User: How can a nanobody grip a largely helical surface where greasy side chains lie among lysines and arginines, whose charges are costly to bury?

My target is a PIN domain-containing protein from Zooshikellaceae: MFGLDTNVLVRYIAQDDPKQSKIATELIETKLSDDVPGYITAIAVVEVFWVLKRSYKVEKENLIDILSKLLTTKKFVIENHREVWRALRVYQKGNGDFSDALIATLCLNNDCAAVYTFDKKACSVGMTRLDK

The starting nanobody is: QVQLVESGGGLVQAGGSLRLSCAASGSLDDLIAMGWYRQAPGKQRELVAVITDFDVTNYADSVEGRSTISSDNAKNTVYLQLSSLKPEDTAVYYCNAVFLDDSTASGTTDYWGQGTQVTVSS

Computed backbone of the complex, before any changes:
């Protein structure tokens, strides 16, 4: 099993660097399999989301498209897959950011009664605002 | 226990169309995606199409532009419409369902239907 860093995933998804995107594609499509998967951390998923949103200006609907395909790729093993998937559902329905949805999901799955924030938009993804 | 029941396979002439259906039953709370795979004789099982519970679709290059996957969530059923059928589309088509499963190393579990034969005559 091999770990995949954020930049390898971004090159594979975006196909925007002729050399590095070709190398990433060769790794993922020819060297990874169901028996020899790529491991993706929850942090790397958040970083992929952030890079696509901020640097590539990908809209919310397309971010959900990309992430749901990533999370259903059989060659990939996702750290905290259940929490990451729930965070994507919460992100779809809310007005907050995906990273806030994931923080909230991870906290709630660890028996937290609430997840506190100063960010008003994070309330739509399951957090509780401290400074009202 | 999850069960998948495919239907709609059969013999079709080249250039024709087919609609496959797959009905899922059992406990479906952790279902994240359903899809279709196919296996031709002497070849590996390959993806045809997948639809996530966000209604996001993905298609294999070999069927892109002539296939449509859709879902009826009220009936827990997924449909694959294939058009402009070619002899190379001849295969056993398998329904697949992907579930979240914390007990596995991968974090997911797959369920498979029994398969339905599609034969495209020239």
């Amino acid at each position: 099993m091999f770990g995949l860093d954020t930049n390898v995933l971004v090159r594979y998804i975006a196909q925007d660097d002729p050399k590095q995107s070709k190398i990433a594609t060769e790794l993922i499509e020819t060297k990874l399999s169901d028996d020899v998967p790529g491991y993706i951390t929850a942090i790397a998923v958040v970083e992929v989301f952030w890079v696509l949103k901020r640097s590539y200006k990908v809209e919310k609907e397309n971010l959900i498209d990309i992430l749901s395909k990533l999370l259903t790729t059989k060659k990939f093993v996702i750290e905290n897959h259940r929490e990451v998937w729930r965070a994507l559902r919460v992100y779809q329905k809310g007005n907050g950011d995906f990273s806030d949805a994931l923080i909230a999901t991870l906290c709630l799955n660890n028996d937290c009664a609430a997840v506190y924030t100063f960010d008003k938009k994070a309330c739509s993804v399951g957090m509780t605002r401290l400074d009202k | 226990q999850v069960q998948l029941v495919e239907s709609g396979g059969g013999l079709v002439q080249a250039g024709g169309s087919l609609r496959l259906s797959c009905a899922a039953s059992g406990s479906l709370d952790d279902l994240i995606a359903m899809g279709w795979y196919r296996q031709a004789p002497g070849k590996q099982r390959e993806l045809v199409a997948v639809i996530t519970d966000f209604d996001v679709t993905n298609y294999a290059d070999s069927v892109e532009g002539r296939s449509t996957i859709s879902s009826d969530n009220a009936k827990n059923t997924v449909y694959l419409q294939l058009s402009s059928l070619k002899p190379e589309d001849t295969a056993v088509y398998y329904c697949n369902a992907v579930f979240l499963d914390d007990s596995t190393a991968s974090g997911t579990t797959d369920y498979w239907g029994q398969g339905t034969q599609v034969t495209v005559s020239s």

Advisor: In the starting model, CDR2 covers a hydrophobic patch around target Trp85, while binder aspartates pair with target Lys74, Arg82 and Arg89. Numbering is sequential along each chain, with no antibody scheme. Every structure, gain, loss and tie here is computed rather than measured.

User: Binder Phe54, in CDR2, rests against target Ile64, Trp85, Leu88, Arg89 and Gln92. Does tryptophan in its place strengthen binding?

Advisor: No, predicted binding weakens, so the start remains the working design. The variant has no reliable placement on the target; perhaps the larger ring fits poorly.

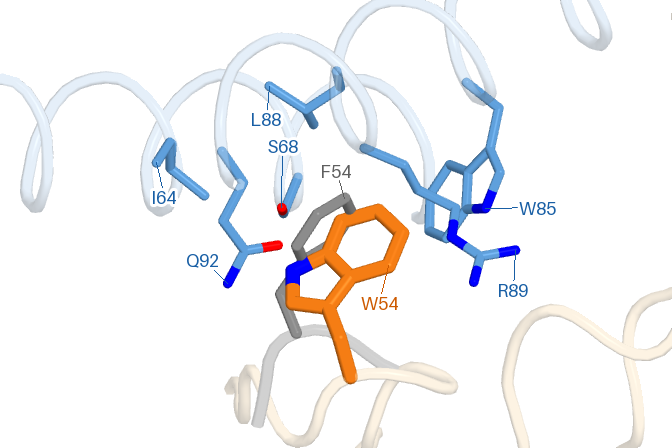
Tryptophan in place of Phe54, near target Trp85 and Leu88, with the old side chain gray, the new orange and target residues blue. Dashes in these pictures mark polar contacts in a single prediction; the text counts only contacts that most of the models share.

User: Binder Ser106, in CDR3, only grazes target Val77 and His81. Is lysine in its place harmful or helpful?

Advisor: Very helpful, by prediction, and it joins the working design. Lys106 hydrogen-bonds to the backbone of target Lys74, and the backbone of binder Asp53 gains a hydrogen bond to target Arg89. Lysine's longer reach probably helps.

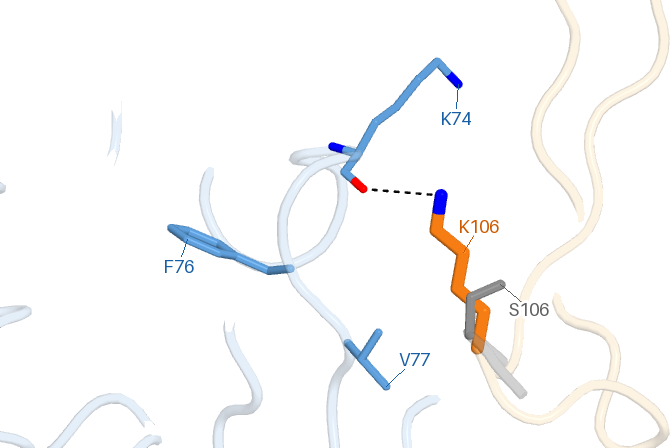
Lysine in place of Ser106, near target Lys74, Phe76 and Val77.

User: Binder Thr52, in CDR2, hydrogen-bonds to target Ser68 and touches Thr72. Should serine in its place go into affinity maturation?

Advisor: Optional; predicted binding seems unaffected, and threonine stays. Serine keeps the hydrogen bond, which may matter more than the packing lost here and between binder Phe54 and target Ser68.

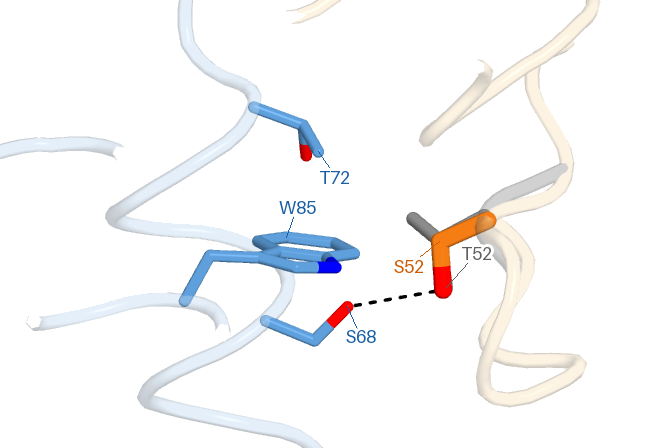
Serine in place of Thr52, near target Ser68 and Thr72.

User: What happens with tyrosine in place of binder Phe54, whose patch now includes target Ser68?

Advisor: Modelled binding gets weaker, so phenylalanine stays. Tyrosine hydrogen-bonds to target Ser68 but leaves Ile64, and binder Asp53 loses its backbone hydrogen bond. Accommodating the hydroxyl may shift the loop.

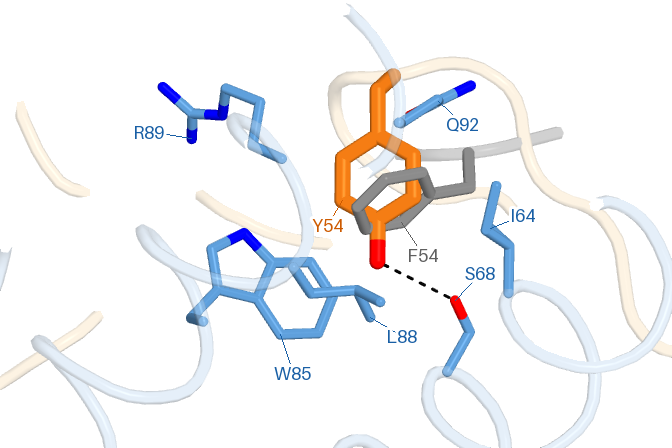
Tyrosine in place of Phe54, near target Ile64, Ser68 and Trp85.

User: Binder Asn96, in CDR3, hydrogen-bonds to target Lys74. Would methionine in its place be worth keeping?

Advisor: No, binding is expected to decline. Methionine merely brushes that lysine, and binder Ala33 and Asp53 also lose contacts. The lysine likely prefers a polar partner here.

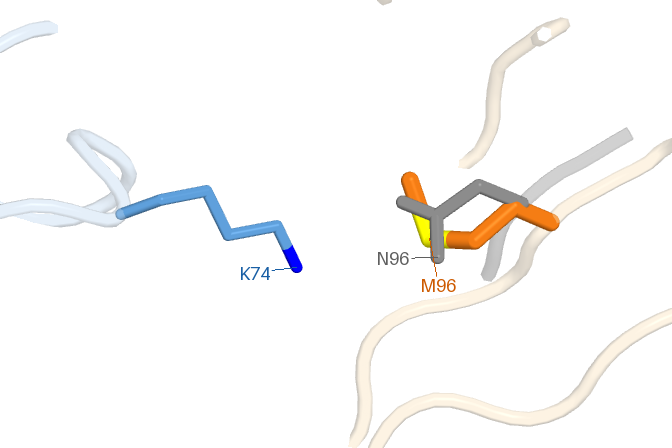
Methionine in place of Asn96, near target Lys74.

User: Binder Leu100, in CDR3, lies against target His81, Arg82 and Trp85. Imagine the working design with proline there. How would affinity compare?

Advisor: Predicted affinity is far lower, so leucine stays. No dependable bound arrangement emerges. Proline may both remove packing and distort the loop.

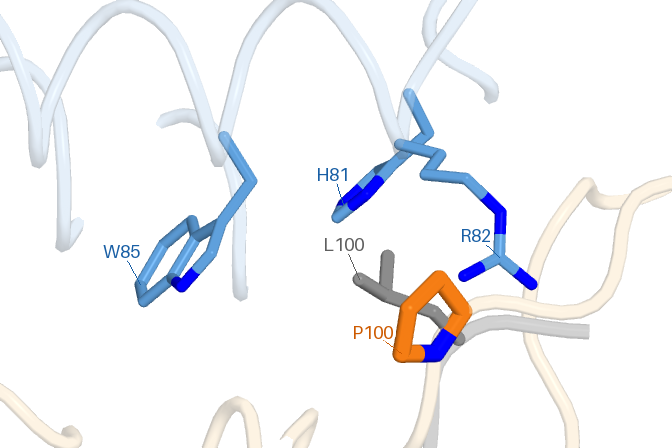
Proline in place of Leu100, near target His81, Arg82 and Trp85.

User: Does asparagine in place of binder Thr52, which contacts target Ser68 and Thr72, bring stronger binding?

Advisor: Yes, stronger binding is predicted, and the replacement is carried forward. Asparagine keeps both the hydrogen bond and the packing, so the contacts do not explain the gain.

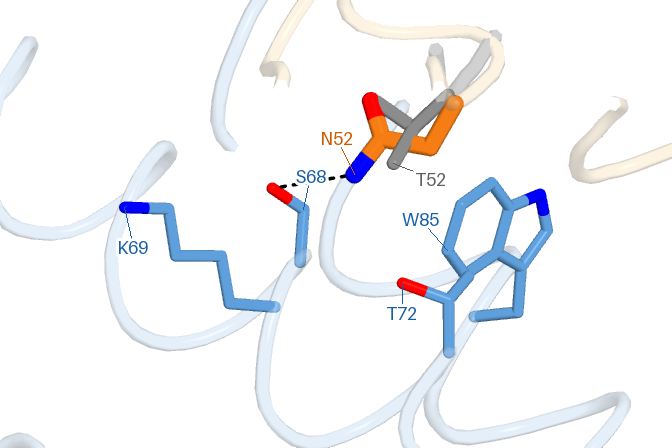
Asparagine in place of Thr52, near target Ser68 and Thr72.

User: Binder Asp101, in CDR3, scarcely reaches target Arg82. Is tyrosine in its place harmful or helpful?

Advisor: Very harmful, the predictions suggest, so aspartate stays. Tyrosine finds no lasting contact, binder Tyr37 and Asn96 let go of target Lys74, and binder Ala33 leaves target Thr72. The aspartate may support the loop's shape or complement the site's positive charge.

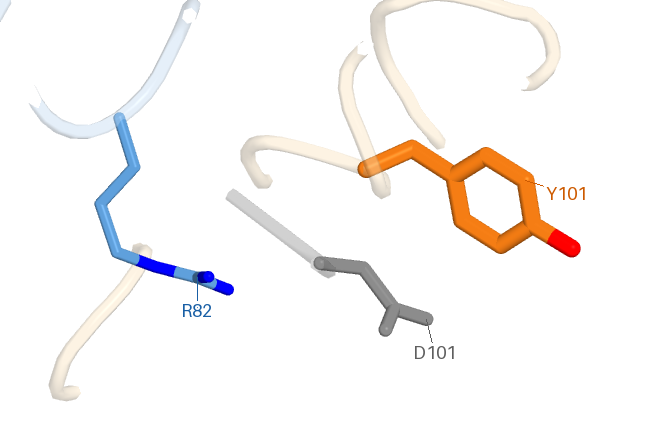
Tyrosine in place of Asp101, near target Arg82.

User: Should proline in place of binder Phe54, the ring on the target's Trp85 patch, go into affinity maturation?

Advisor: No; it severely undermines predicted binding. The variant cannot be placed with confidence, plausibly because proline removes the broad aromatic surface and constrains the backbone.

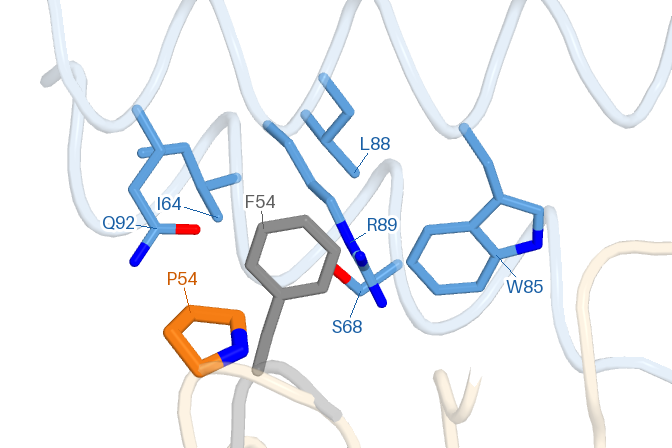
Proline in place of Phe54, near target Ile64, Trp85 and Leu88.

User: Binder Asp102, in CDR3, lies against target Arg82 in a salt bridge. What happens if we go with leucine there?

Advisor: Computed binding gets much weaker, so aspartate stays. Leucine still touches the arginine but cannot pair with its charge. A new hydrogen bond from binder Tyr37 to target Lys74 apparently fails to compensate.

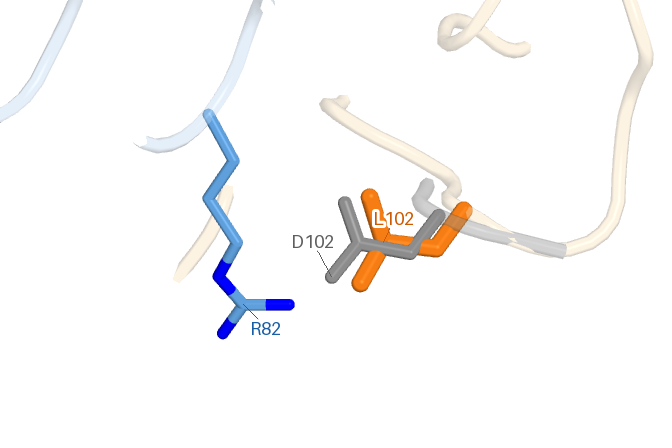
Leucine in place of Asp102, near target Arg82.

User: Binder Asn52 hydrogen-bonds to target Ser68 and touches Thr72. Would leucine in its place be worth keeping?

Advisor: No, predicted binding declines sharply. Leucine touches target Ser68, Lys69 and Thr72, but the hydrogen bond disappears, as does the one from binder Asn96 to target Lys74. Since threonine, serine and asparagine all bond to Ser68, polarity here seems important.

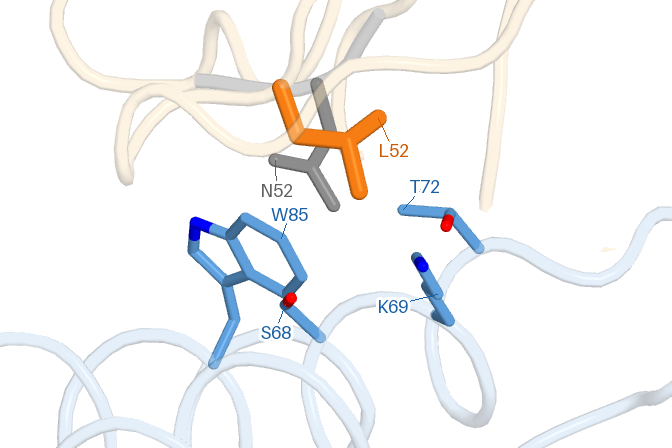
Leucine in place of Asn52, near target Ser68, Lys69 and Thr72.

User: Imagine a variant differing only by glutamate in place of binder Asp102, the partner of target Arg82. How would affinity compare?

Advisor: Expected affinity is lower, so aspartate stays again. The salt bridge survives, but the longer side chain brings its charge near target Glu83, which probably repels it.

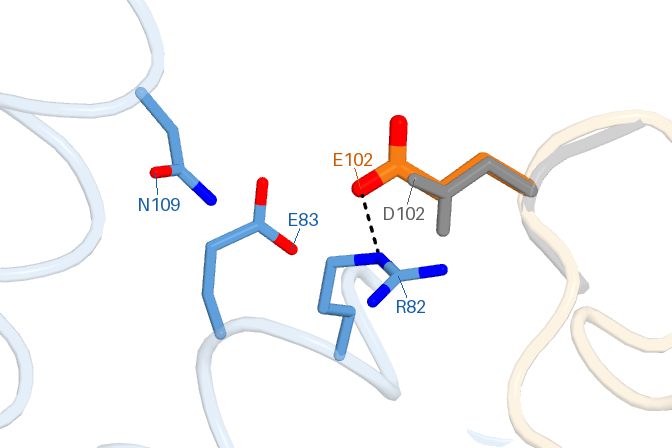
Glutamate in place of Asp102, near target Arg82 and Glu83.

User: Binder Ile32, in CDR1, touches target Thr72 and Trp85. Does valine in its place strengthen binding?

Advisor: No, modelled binding weakens, and isoleucine stays. Valine keeps Trp85, but both it and binder Ala33 lose target Thr72. Being one carbon smaller, it seems unable to span the gap.

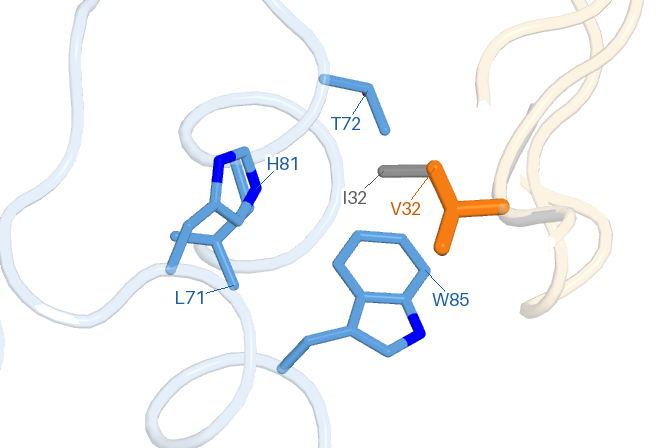
Valine in place of Ile32, near target Thr72 and Trp85.

User: Binder Val98, in CDR3, makes only glancing contact with target Lys74. Is methionine in its place harmful or helpful?

Advisor: Helpful, according to the prediction, and it enters the working design. Methionine reaches target Thr72, while binder Lys106 settles against target Val77 and binder Trp112 against target Lys74. The longer, flexible chain probably fills space that valine leaves open.

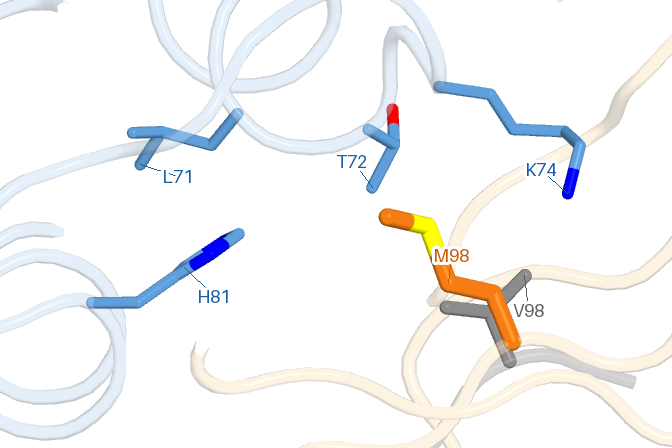
Methionine in place of Val98, near target Thr72 and Lys74.

User: Binder Asn52 now hydrogen-bonds to both the side chain and backbone of target Ser68, and touches target Thr72 and Trp85. Should tyrosine in its place go into affinity maturation?

Advisor: No; predicted binding suffers greatly. With no trustworthy complex the cause is uncertain, but the ring may be too bulky where smaller polar residues fit.

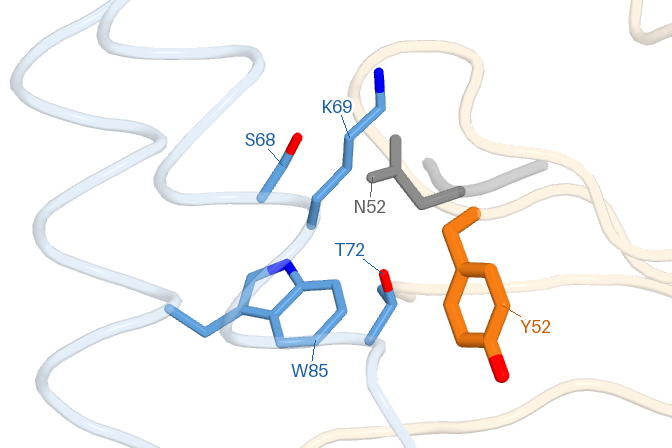
Tyrosine in place of Asn52, near target Ser68, Thr72 and Trp85.

User: Which design comes out best overall?

Advisor: The one with lysine in place of Ser106, asparagine in place of Thr52 and methionine in place of Val98. It is predicted to bind far better than the start, with a confidently modelled interface.

Its sequence is: QVQLVESGGGLVQAGGSLRLSCAASGSLDDLIAMGWYRQAPGKQRELVAVINDFDVTNYADSVEGRSTISSDNAKNTVYLQLSSLKPEDTAVYYCNAMFLDDSTAKGTTDYWGQGTQVTVSS

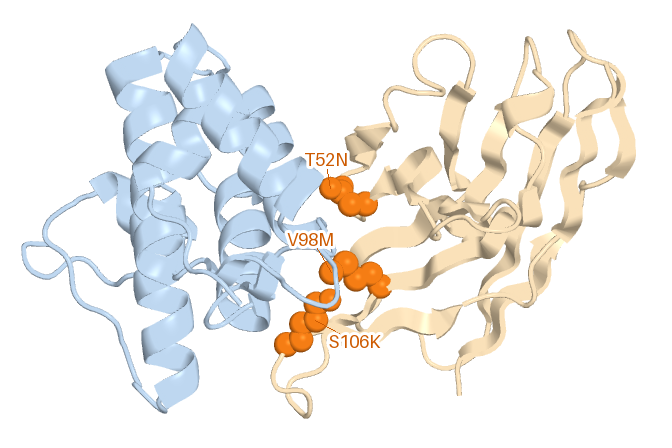
The whole final complex, with the target pale blue, the binder pale orange and the changed side chains Asn52, Met98 and Lys106 as orange spheres.

User: What does this target want from a binder?

Advisor: The predictions favor a fitted hydrophobic center, with binder Ile32, Phe54 and Leu100 around target Trp85, and binder Met98 against target Thr72. Binder position 52 suits a small hydrogen-bonding partner for target Ser68, with asparagine the best of those tried. Lysine is favored at binder position 106, although in the final model it rests on target Val77 without its earlier hydrogen bond.

Around that center, the favored design pairs binder Asp30 and Asp102 with target Arg82, binder Asp53 with target Arg89, and binder Asp110 with target Lys74. Of these aspartates, only Asp102 is tested, and both its charge and its short length appear to matter.

In the binder, the predictions argue against proline at 54 or 100, larger rings at 54, leucine or tyrosine at 52, valine at 32 and methionine at 96. They also favor Asp101 over tyrosine, so a residue with little direct contact is not necessarily free to change.